# Fitting a nanobody to the surface of ferredoxin

The nanobody in this tutorial covers a patch of ferredoxin made mostly of loops, where cysteines and exposed backbone lie among hydrophobic and acidic side chains. Every structure and binding outcome here comes from computation, with nothing measured.

Target sequence: MTFVVTDNCKGCRFTDCVAVCPVECFHGDDEMLYIDPEECIDCGACVPECPVEAIYDEAQLPEDQQHWLKLNAERAPKLPVVSEQTDPLPGAEERKQQLGF

Starting nanobody: EVQLVESGGGLVQPGGSLTLSCAASGFTFSIDYMAWYRQAPGKKRELVAGVFSDGRTVYMDSVKGRFTISRDNAKNSVYLQMNSLRAEDTAVYYCAAIIFPSRRLYSLYWGQGTLVTVSS

Modelled complex:
Amino acid sequence: MTFVVTDNCKGCRFTDCVAVCPVECFHGDDEMLYIDPEECIDCGACVPECPVEAIYDEAQLPEDQQHWLKLNAERAPKLPVVSEQTDPLPGAEERKQQLGF
Amino acid sequence: EVQLVESGGGLVQPGGSLTLSCAASGFTFSIDYMAWYRQAPGKKRELVAGVFSDGRTVYMDSVKGRFTISRDNAKNSVYLQMNSLRAEDTAVYYCAAIIFPSRRLYSLYWGQGTLVTVSS
Repeated sequence: MTFVVTDNCKGCRFTDCVAVCPVECFHGDDEMLYIDPEECIDCGACVPECPVEAIYDEAQLPEDQQHWLKLNAERAPKLPVVSEQTDPLPGAEERKQQLGF
Repeated sequence: EVQLVESGGGLVQPGGSLTLSCAASGFTFSIDYMAWYRQAPGKKRELVAGVFSDGRTVYMDSVKGRFTISRDNAKNSVYLQMNSLRAEDTAVYYCAAIIFPSRRLYSLYWGQGTLVTVSS
């Protein structure tokens, strides 16, 4: 069981989720974060912290977003750990408004 | 020997209430996180609510405002007060205990589950 970062995080990368995560399971590139399913403890603390609601329990992942489960598992191990909150990407607030938040 | 024992499941009508209890024994380390998960027939097990040893709580949106999680660290027990129950809350509810001695290692322990049926 794991949590999954989906496409709403792309272009935002607010990292509020990292601040509350008790383990080092978030990894990131210059576009978004990913959760390594082998490192996630399935606690759910990150979900309410995301300003763009990008994070889902695997069990609640929408049907049209199921491919993100595999993408998180494949990409996270190849990317650096993000262990502390950082500034959002440039344009993250505009992206948030475009997504309806 | 580590044990998690759930209780409080049963049959209840829509709009009703139940309290689930889970007692943990045999742990030699402090339990960092205690949580309730549930599994309906044919569905994946999902997080319902959790509570850290410092009292910080987590609720999934589907139960927020209706369920309350609490824990008693002295008794190593966790409770789930379920109010305004709906048919979709019908599931086997599992207690879990998680210990993470480092940010890269954890141990996860499960109870055997207690059935909650919400039906008229």

Residues are numbered sequentially along each chain, without an antibody numbering scheme. The binder's CDR loops meet two target loops, Cys21 to Glu24 and Glu38 to Ala45, while its framework reaches target Met1, Phe3 and Asp57 to Gln60. Each design makes replacements in the parent sequence, meaning the best binder so far.

## CDR1 and target Cys43

Problem: Does the Tyr33Val design outperform the parent sequence in predicted binding?

Solution: No, it is predicted to underperform badly. Binder Tyr33 rests against target Cys43 and hydrogen-bonds to its backbone. With valine, the binder cannot be placed reliably, perhaps because a short, branched side chain cannot fill the ring's space.

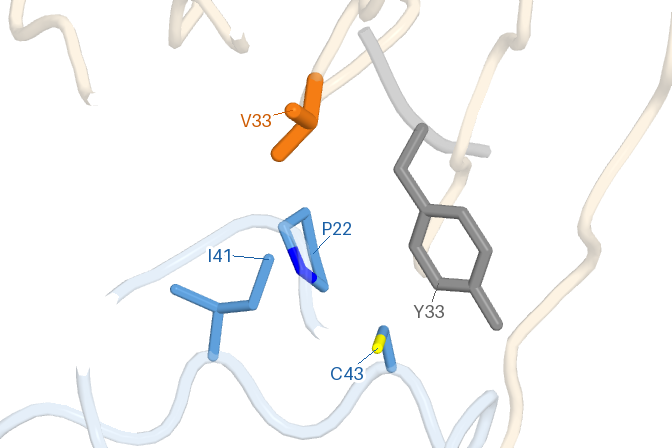
Tyr33Val, with the old side chain in gray, the new one in orange, and target Pro22, Ile41 and Cys43 in blue. These views use one predicted model apiece and draw its polar contacts as dashes; some don't hold up in repeat predictions, and the text doesn't count them.

## CDR2 and CDR3 along the target loops

Problem: What do Val58Phe and Tyr106Leu together do to affinity?

Solution: Predicted affinity decreases sharply. Binder Val58 fits against target Gly44 and Ala45, while binder Tyr106 touches Ile41 and hydrogen-bonds to the Cys40 backbone. No dependable complex emerges. Crowding by phenylalanine or loss of the tyrosine hydroxyl could be responsible.

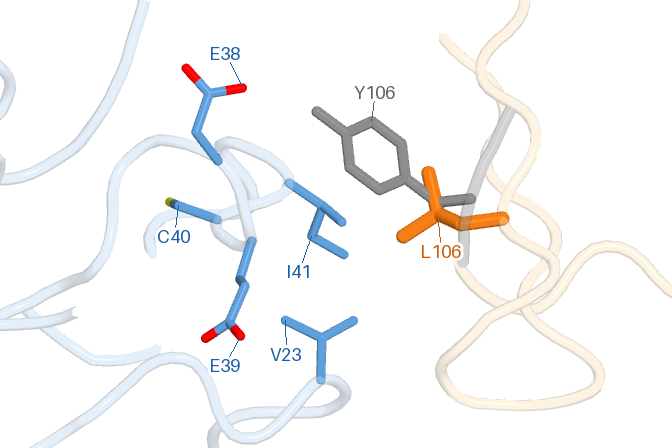
Tyr106Leu beside target Val23 and Glu38 to Ile41.

Problem: Does Ile98Phe with Tyr106Leu retain, exceed or fall short of the parent sequence's binding?

Solution: It falls short in the prediction, and its placement is uncertain. Both original side chains lie against target Ile41, so reshaping them may spoil that fit, though their effects cannot be separated here.

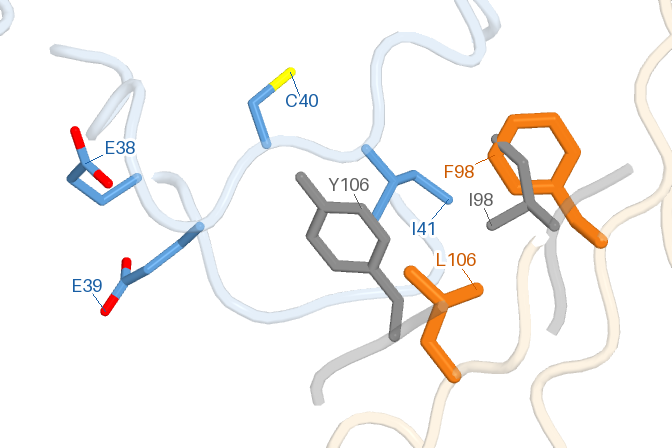
Ile98Phe and Tyr106Leu near target Glu38 to Ile41.

Problem: Does Phe52Leu outperform the parent sequence?

Solution: No, its computed binding is far worse. Binder Phe52 spans both target loops, touching Pro22, Cys43 and Ala45. Leucine is also hydrophobic but yields no convincing complex, suggesting that this spot needs a broad, flat ring.

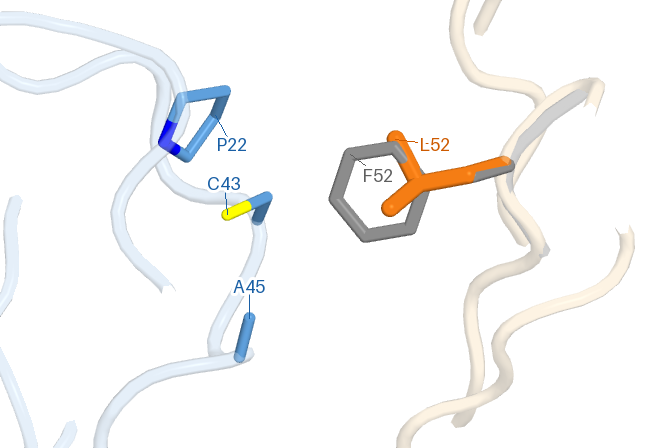
Phe52Leu laid onto the parent's pose, with target Pro22, Cys43 and Ala45.

## CDR1 and CDR3 around target Ile41 to Cys43

Problem: Evaluate the effect of Phe29Ser and Leu108Lys on affinity.

Solution: Predicted affinity increases, and both replacements enter the parent sequence. Binder Leu108 has no consistent partner, whereas lysine forms a salt bridge with target Asp42 and a hydrogen bond to the Ile41 backbone. Position 29 makes no lasting contact either way, so lysine is the likelier contributor, although it is not tested alone. Elsewhere, binder Phe100 gains contact with target Val23, while binder Arg103 and Arg104 lose their backbone hydrogen bond and salt bridge, respectively, to Glu24.

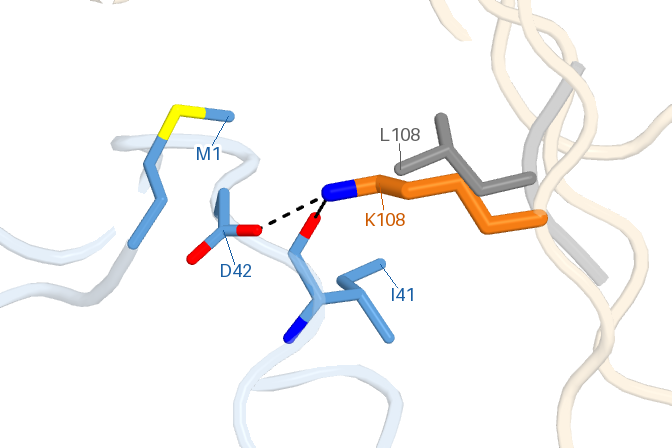
Leu108Lys with target Met1, Ile41 and Asp42.

Problem: Determine whether Tyr33His retains, exceeds or falls short of the parent sequence's binding.

Solution: Its modelled binding exceeds the parent's, and histidine is kept. The smaller ring still lies against target Cys43 but gives up the hydrogen bond. Binder Arg103 regains its backbone bond with target Glu24 and adds one to the Ser83 backbone, while binder Phe100 leaves Val23. A compact ring may let CDR3 settle more favorably.

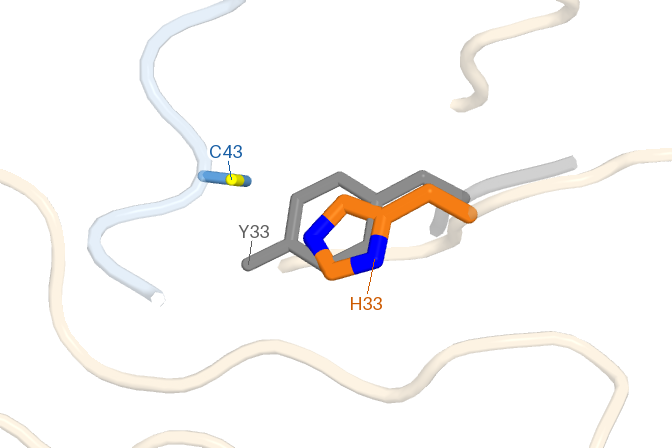
Tyr33His beside target Cys43.

Problem: Does Ile98Asn with Leu105Gly outperform the parent sequence?

Solution: Yes, it is predicted to bind better, and both replacements carry forward. Binder Ile98 sits against target Ile41, which asparagine only grazes, and position 105 has no stable contact before or after. The contacts do not explain the gain.

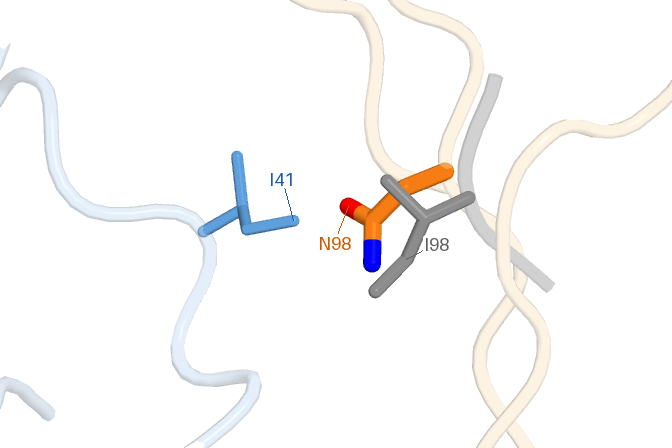
Ile98Asn beside target Ile41.

Problem: How does Phe100Ile affect affinity?

Solution: Computed affinity increases, so isoleucine joins the parent sequence. In this parent, binder Phe100 touches target Pro22, Val23 and Ile41. Isoleucine keeps only Pro22, but the binder's framework Leu47 now reaches Cys43. Less bulk in CDR3 may allow closer seating elsewhere.

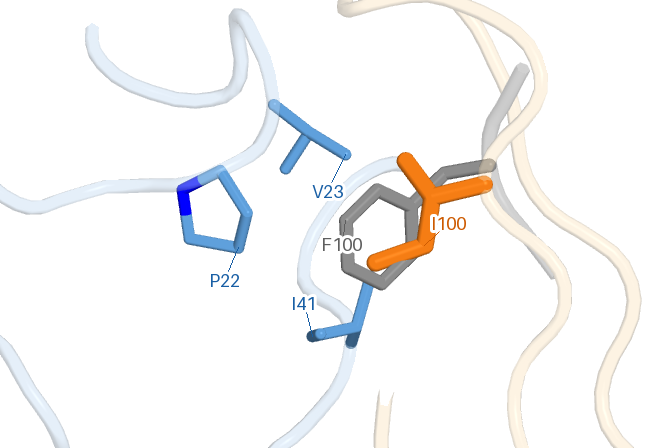
Phe100Ile with target Pro22, Val23 and Ile41.

Problem: Does His33Arg with Tyr106Leu retain, exceed or fall short of the parent sequence's binding?

Solution: It is predicted to fall far short. Binder His33 lies on target Cys43, and binder Tyr106 holds Cys40 and Ile41. Exchanging these rings for a long, charged chain and one without a hydroxyl leaves no trustworthy pose, and either change could contribute.

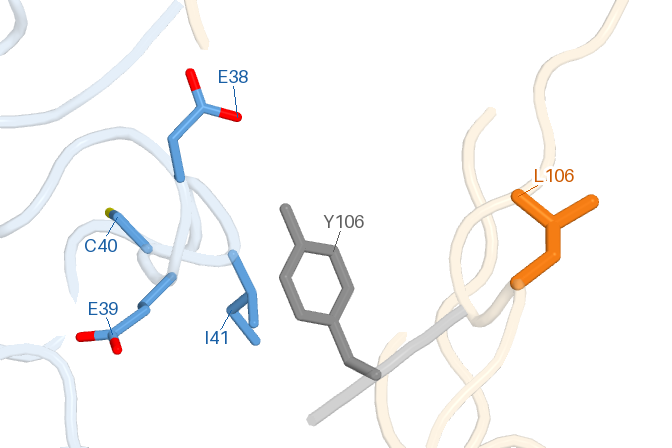
Tyr106Leu laid onto the parent's pose, near target Glu38 to Ile41.

Problem: Does Ile100Asn with Tyr106Val outperform the parent sequence?

Solution: No, its expected binding is much weaker. Asparagine loses the hydrophobic contact with target Pro22, and valine keeps Ile41 but neither touches nor hydrogen-bonds to Cys40. Binder Arg103 also loses its Val23 contact and its hydrogen bonds to Glu24 and Ser83, so CDR3 appears to loosen from both target loops.

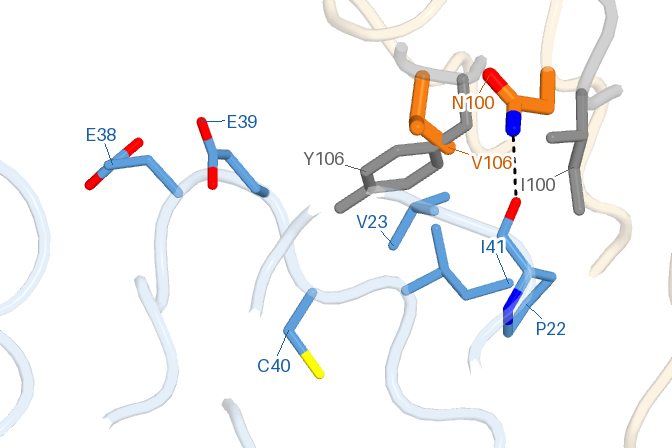
Ile100Asn and Tyr106Val with target Pro22, Val23 and Glu38 to Ile41.

## The rim near target Val20 to Val23

Problem: Evaluate the effect of Arg56Tyr and Lys108Ser on affinity.

Solution: Predicted affinity drops steeply, with no reliable placement. Binder Arg56 only brushes target Val20, but binder Lys108 bonds to Asp42 and the Ile41 backbone. Short, neutral serine cannot form the salt bridge, which makes it a plausible but unproven cause.

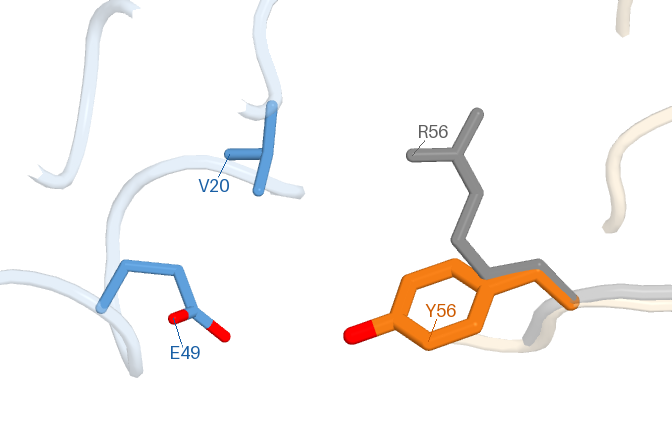
Arg56Tyr laid onto the parent's pose, with target Val20 and Glu49.

Problem: Does Arg56Ile with Ser102Asp retain, exceed or fall short of the parent sequence's binding?

Solution: Modelled binding falls far short, and the pose is uncertain. Binder Arg56 merely skims target Val20, as binder Ser102 does Pro22 and Val23, so lost contacts explain little. Both replacements make the binder more negative, which may suit this acidic target poorly.

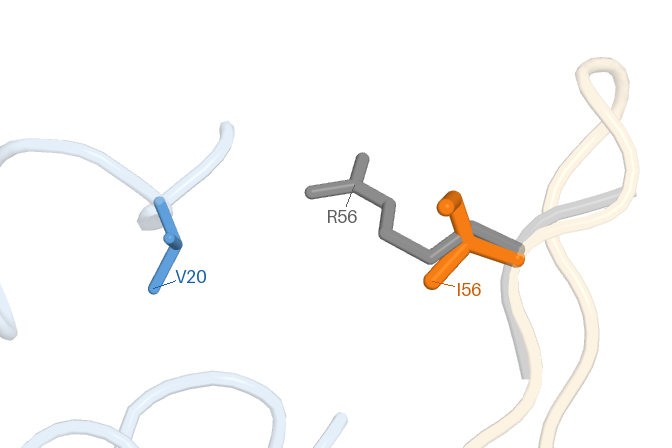
Arg56Ile laid onto the parent's pose, beside target Val20.

Problem: Does Gly105Gln outperform the parent sequence?

Solution: No, they are predicted to perform alike, and glycine stays. Glycine lightly touches target Val23, while glutamine finds no regular partner. This binder position seems to have room for a polar side chain without benefiting from it.

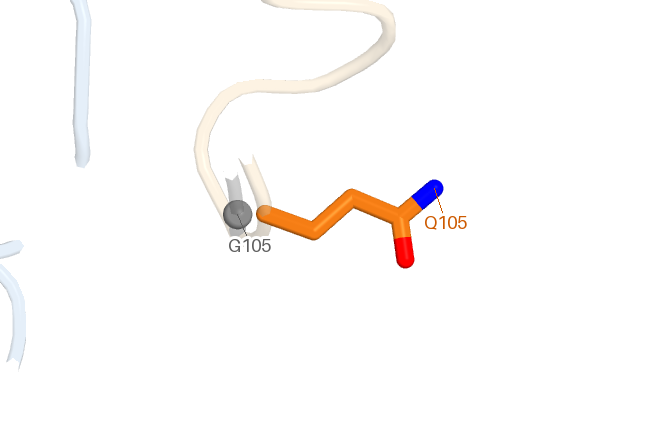
Gly105Gln, with no target residue close enough to be drawn.

## The CDRs facing target Cys40, Cys43 and Glu24

Problem: What do His33Tyr and Tyr106Leu together do to affinity?

Solution: Computed affinity decreases greatly. Binder Tyr33 restores the hydrogen bond to target Cys43. Leucine touches target Val23, Glu39 and Ile41 but loses Cys40, and binder Ile100 gains Ile41. Meanwhile, binder Arg103 lets go of Val23 and Glu24. The new contacts apparently cannot make up for the lost ones.

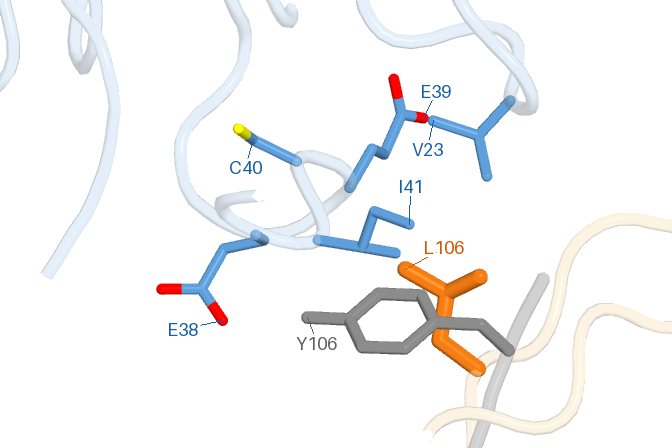
Tyr106Leu with target Val23 and Glu38 to Ile41.

Problem: Determine whether His33Trp retains, exceeds or falls short of the parent sequence's binding.

Solution: Its predicted binding falls short. Tryptophan keeps target Cys43 and adds Ile41, so the contacts alone do not account for the decline. Taken with the valine and tyrosine designs, this suggests a preference for a small ring.

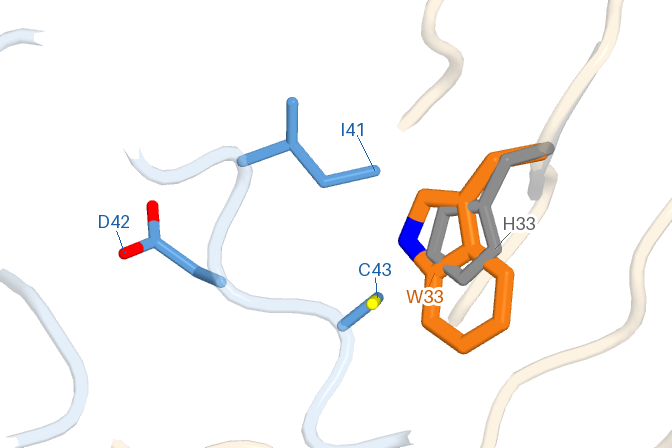
His33Trp with target Ile41, Asp42 and Cys43.

Problem: Does Ser102Ile with Arg104Ser outperform the parent sequence?

Solution: No, it is expected to underperform. In this parent, binder Arg104 again forms a salt bridge with target Glu24, which serine removes, and isoleucine makes no firm contact in return. Binder Arg103 loses Val23 and its backbone bond with Glu24, and binder Leu47 leaves Cys43. The missing charge may unsettle the loop, though neither replacement is tested alone.

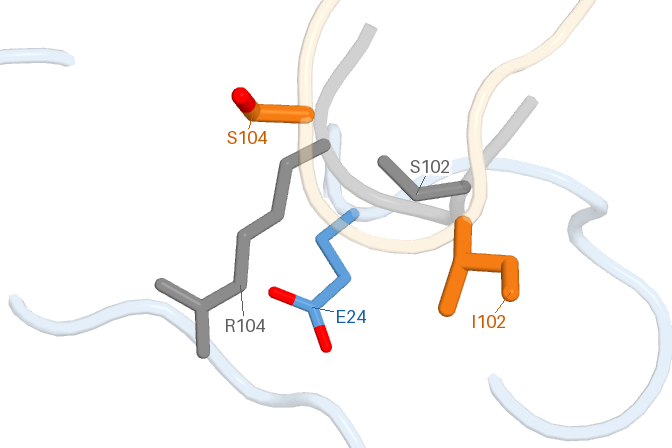
Ser102Ile and Arg104Ser near target Glu24.

Problem: Evaluate the effect of Phe52Tyr and Arg103Ile on affinity.

Solution: Modelled affinity decreases sharply, and no credible complex forms. Binder Arg103 lies along target Val23 and Glu24 and hydrogen-bonds to the backbones of Cys21, Glu24 and Ser83. Isoleucine lacks its reach and side-chain donors, while tyrosine brings a hydroxyl to the largely nonpolar patch of target Pro22, Cys43 and Ala45. Either could be costly.

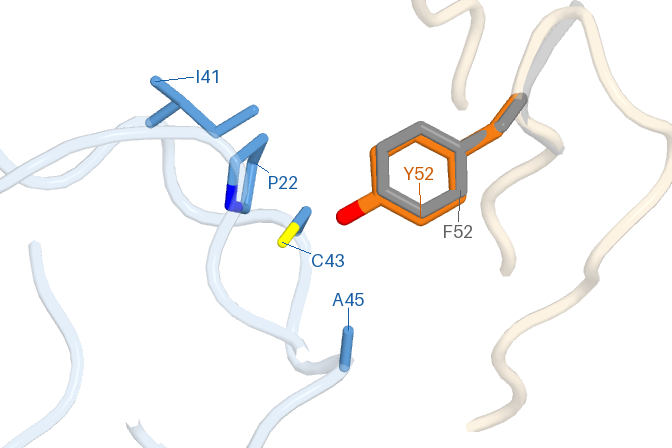
Phe52Tyr laid onto the parent's pose, with target Pro22, Ile41, Cys43 and Ala45.

Problem: Does Tyr106Leu alone retain, exceed or fall short of the parent sequence's binding?

Solution: It is predicted to fall short. Leucine loses the contacts with target Cys40 and Ile41, including the hydrogen bond. Binder Ile100 picks up Val23 and Ile41, but binder Leu47 loses Cys43, and binder Arg103 loses Val23 and its backbone bond with Glu24. Tyrosine therefore seems to steady the wider interface. The larger declines when His33Arg or His33Tyr accompanies this replacement suggest that those carry costs of their own.

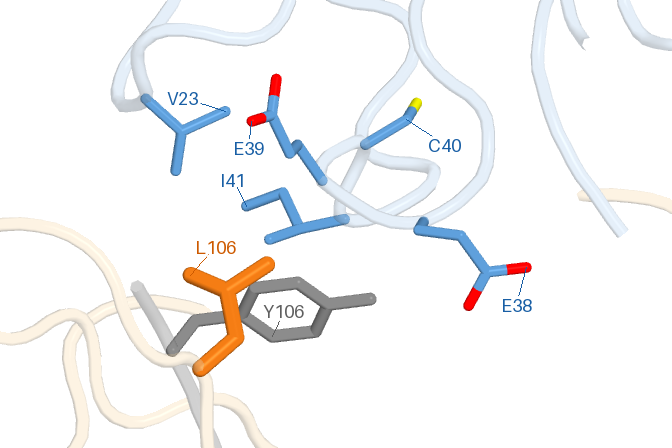
Tyr106Leu near target Val23 and Glu38 to Ile41.

## The whole interface

The best design combines Phe29Ser, Tyr33His, Ile98Asn, Phe100Ile, Leu105Gly and Leu108Lys. It is predicted to bind far better than the starting nanobody, and its interface is modelled with confidence.

Final sequence: EVQLVESGGGLVQPGGSLTLSCAASGFTSSIDHMAWYRQAPGKKRELVAGVFSDGRTVYMDSVKGRFTISRDNAKNSVYLQMNSLRAEDTAVYYCAANIIPSRRGYSKYWGQGTLVTVSS

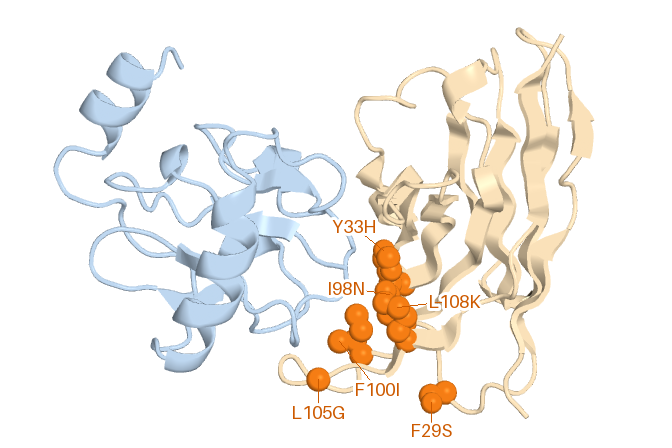
The final complex, with ferredoxin in pale blue, the nanobody in pale orange and side chains that differ from the start as orange spheres.

The predictions favor a binder with well-sized rings against the target's cysteine-rich loop: histidine at 33 on Cys43, phenylalanine at 52 across Pro22, Cys43 and Ala45, and tyrosine at 106 on Ile41 and the Cys40 backbone. At binder position 100, they prefer isoleucine to phenylalanine against target Pro22.

They also favor long, positive side chains in CDR3, though this evidence comes from paired replacements. Binder Lys108 pairs with target Asp42, binder Arg104 pairs with Glu24, and binder Arg103 bonds to exposed backbone. Binder Val58 covers target Gly44 and Ala45, and the framework's Tyr37, Lys44 to Leu47 and Trp110, which are never varied, complete the interface.

The predictions argue against valine or tryptophan at 33, leucine in place of the rings at 52 and 106, and, more tentatively, making the binder more negative. They reward a side chain that fits and leaves its neighbors' bonds intact over one that simply touches more of the target.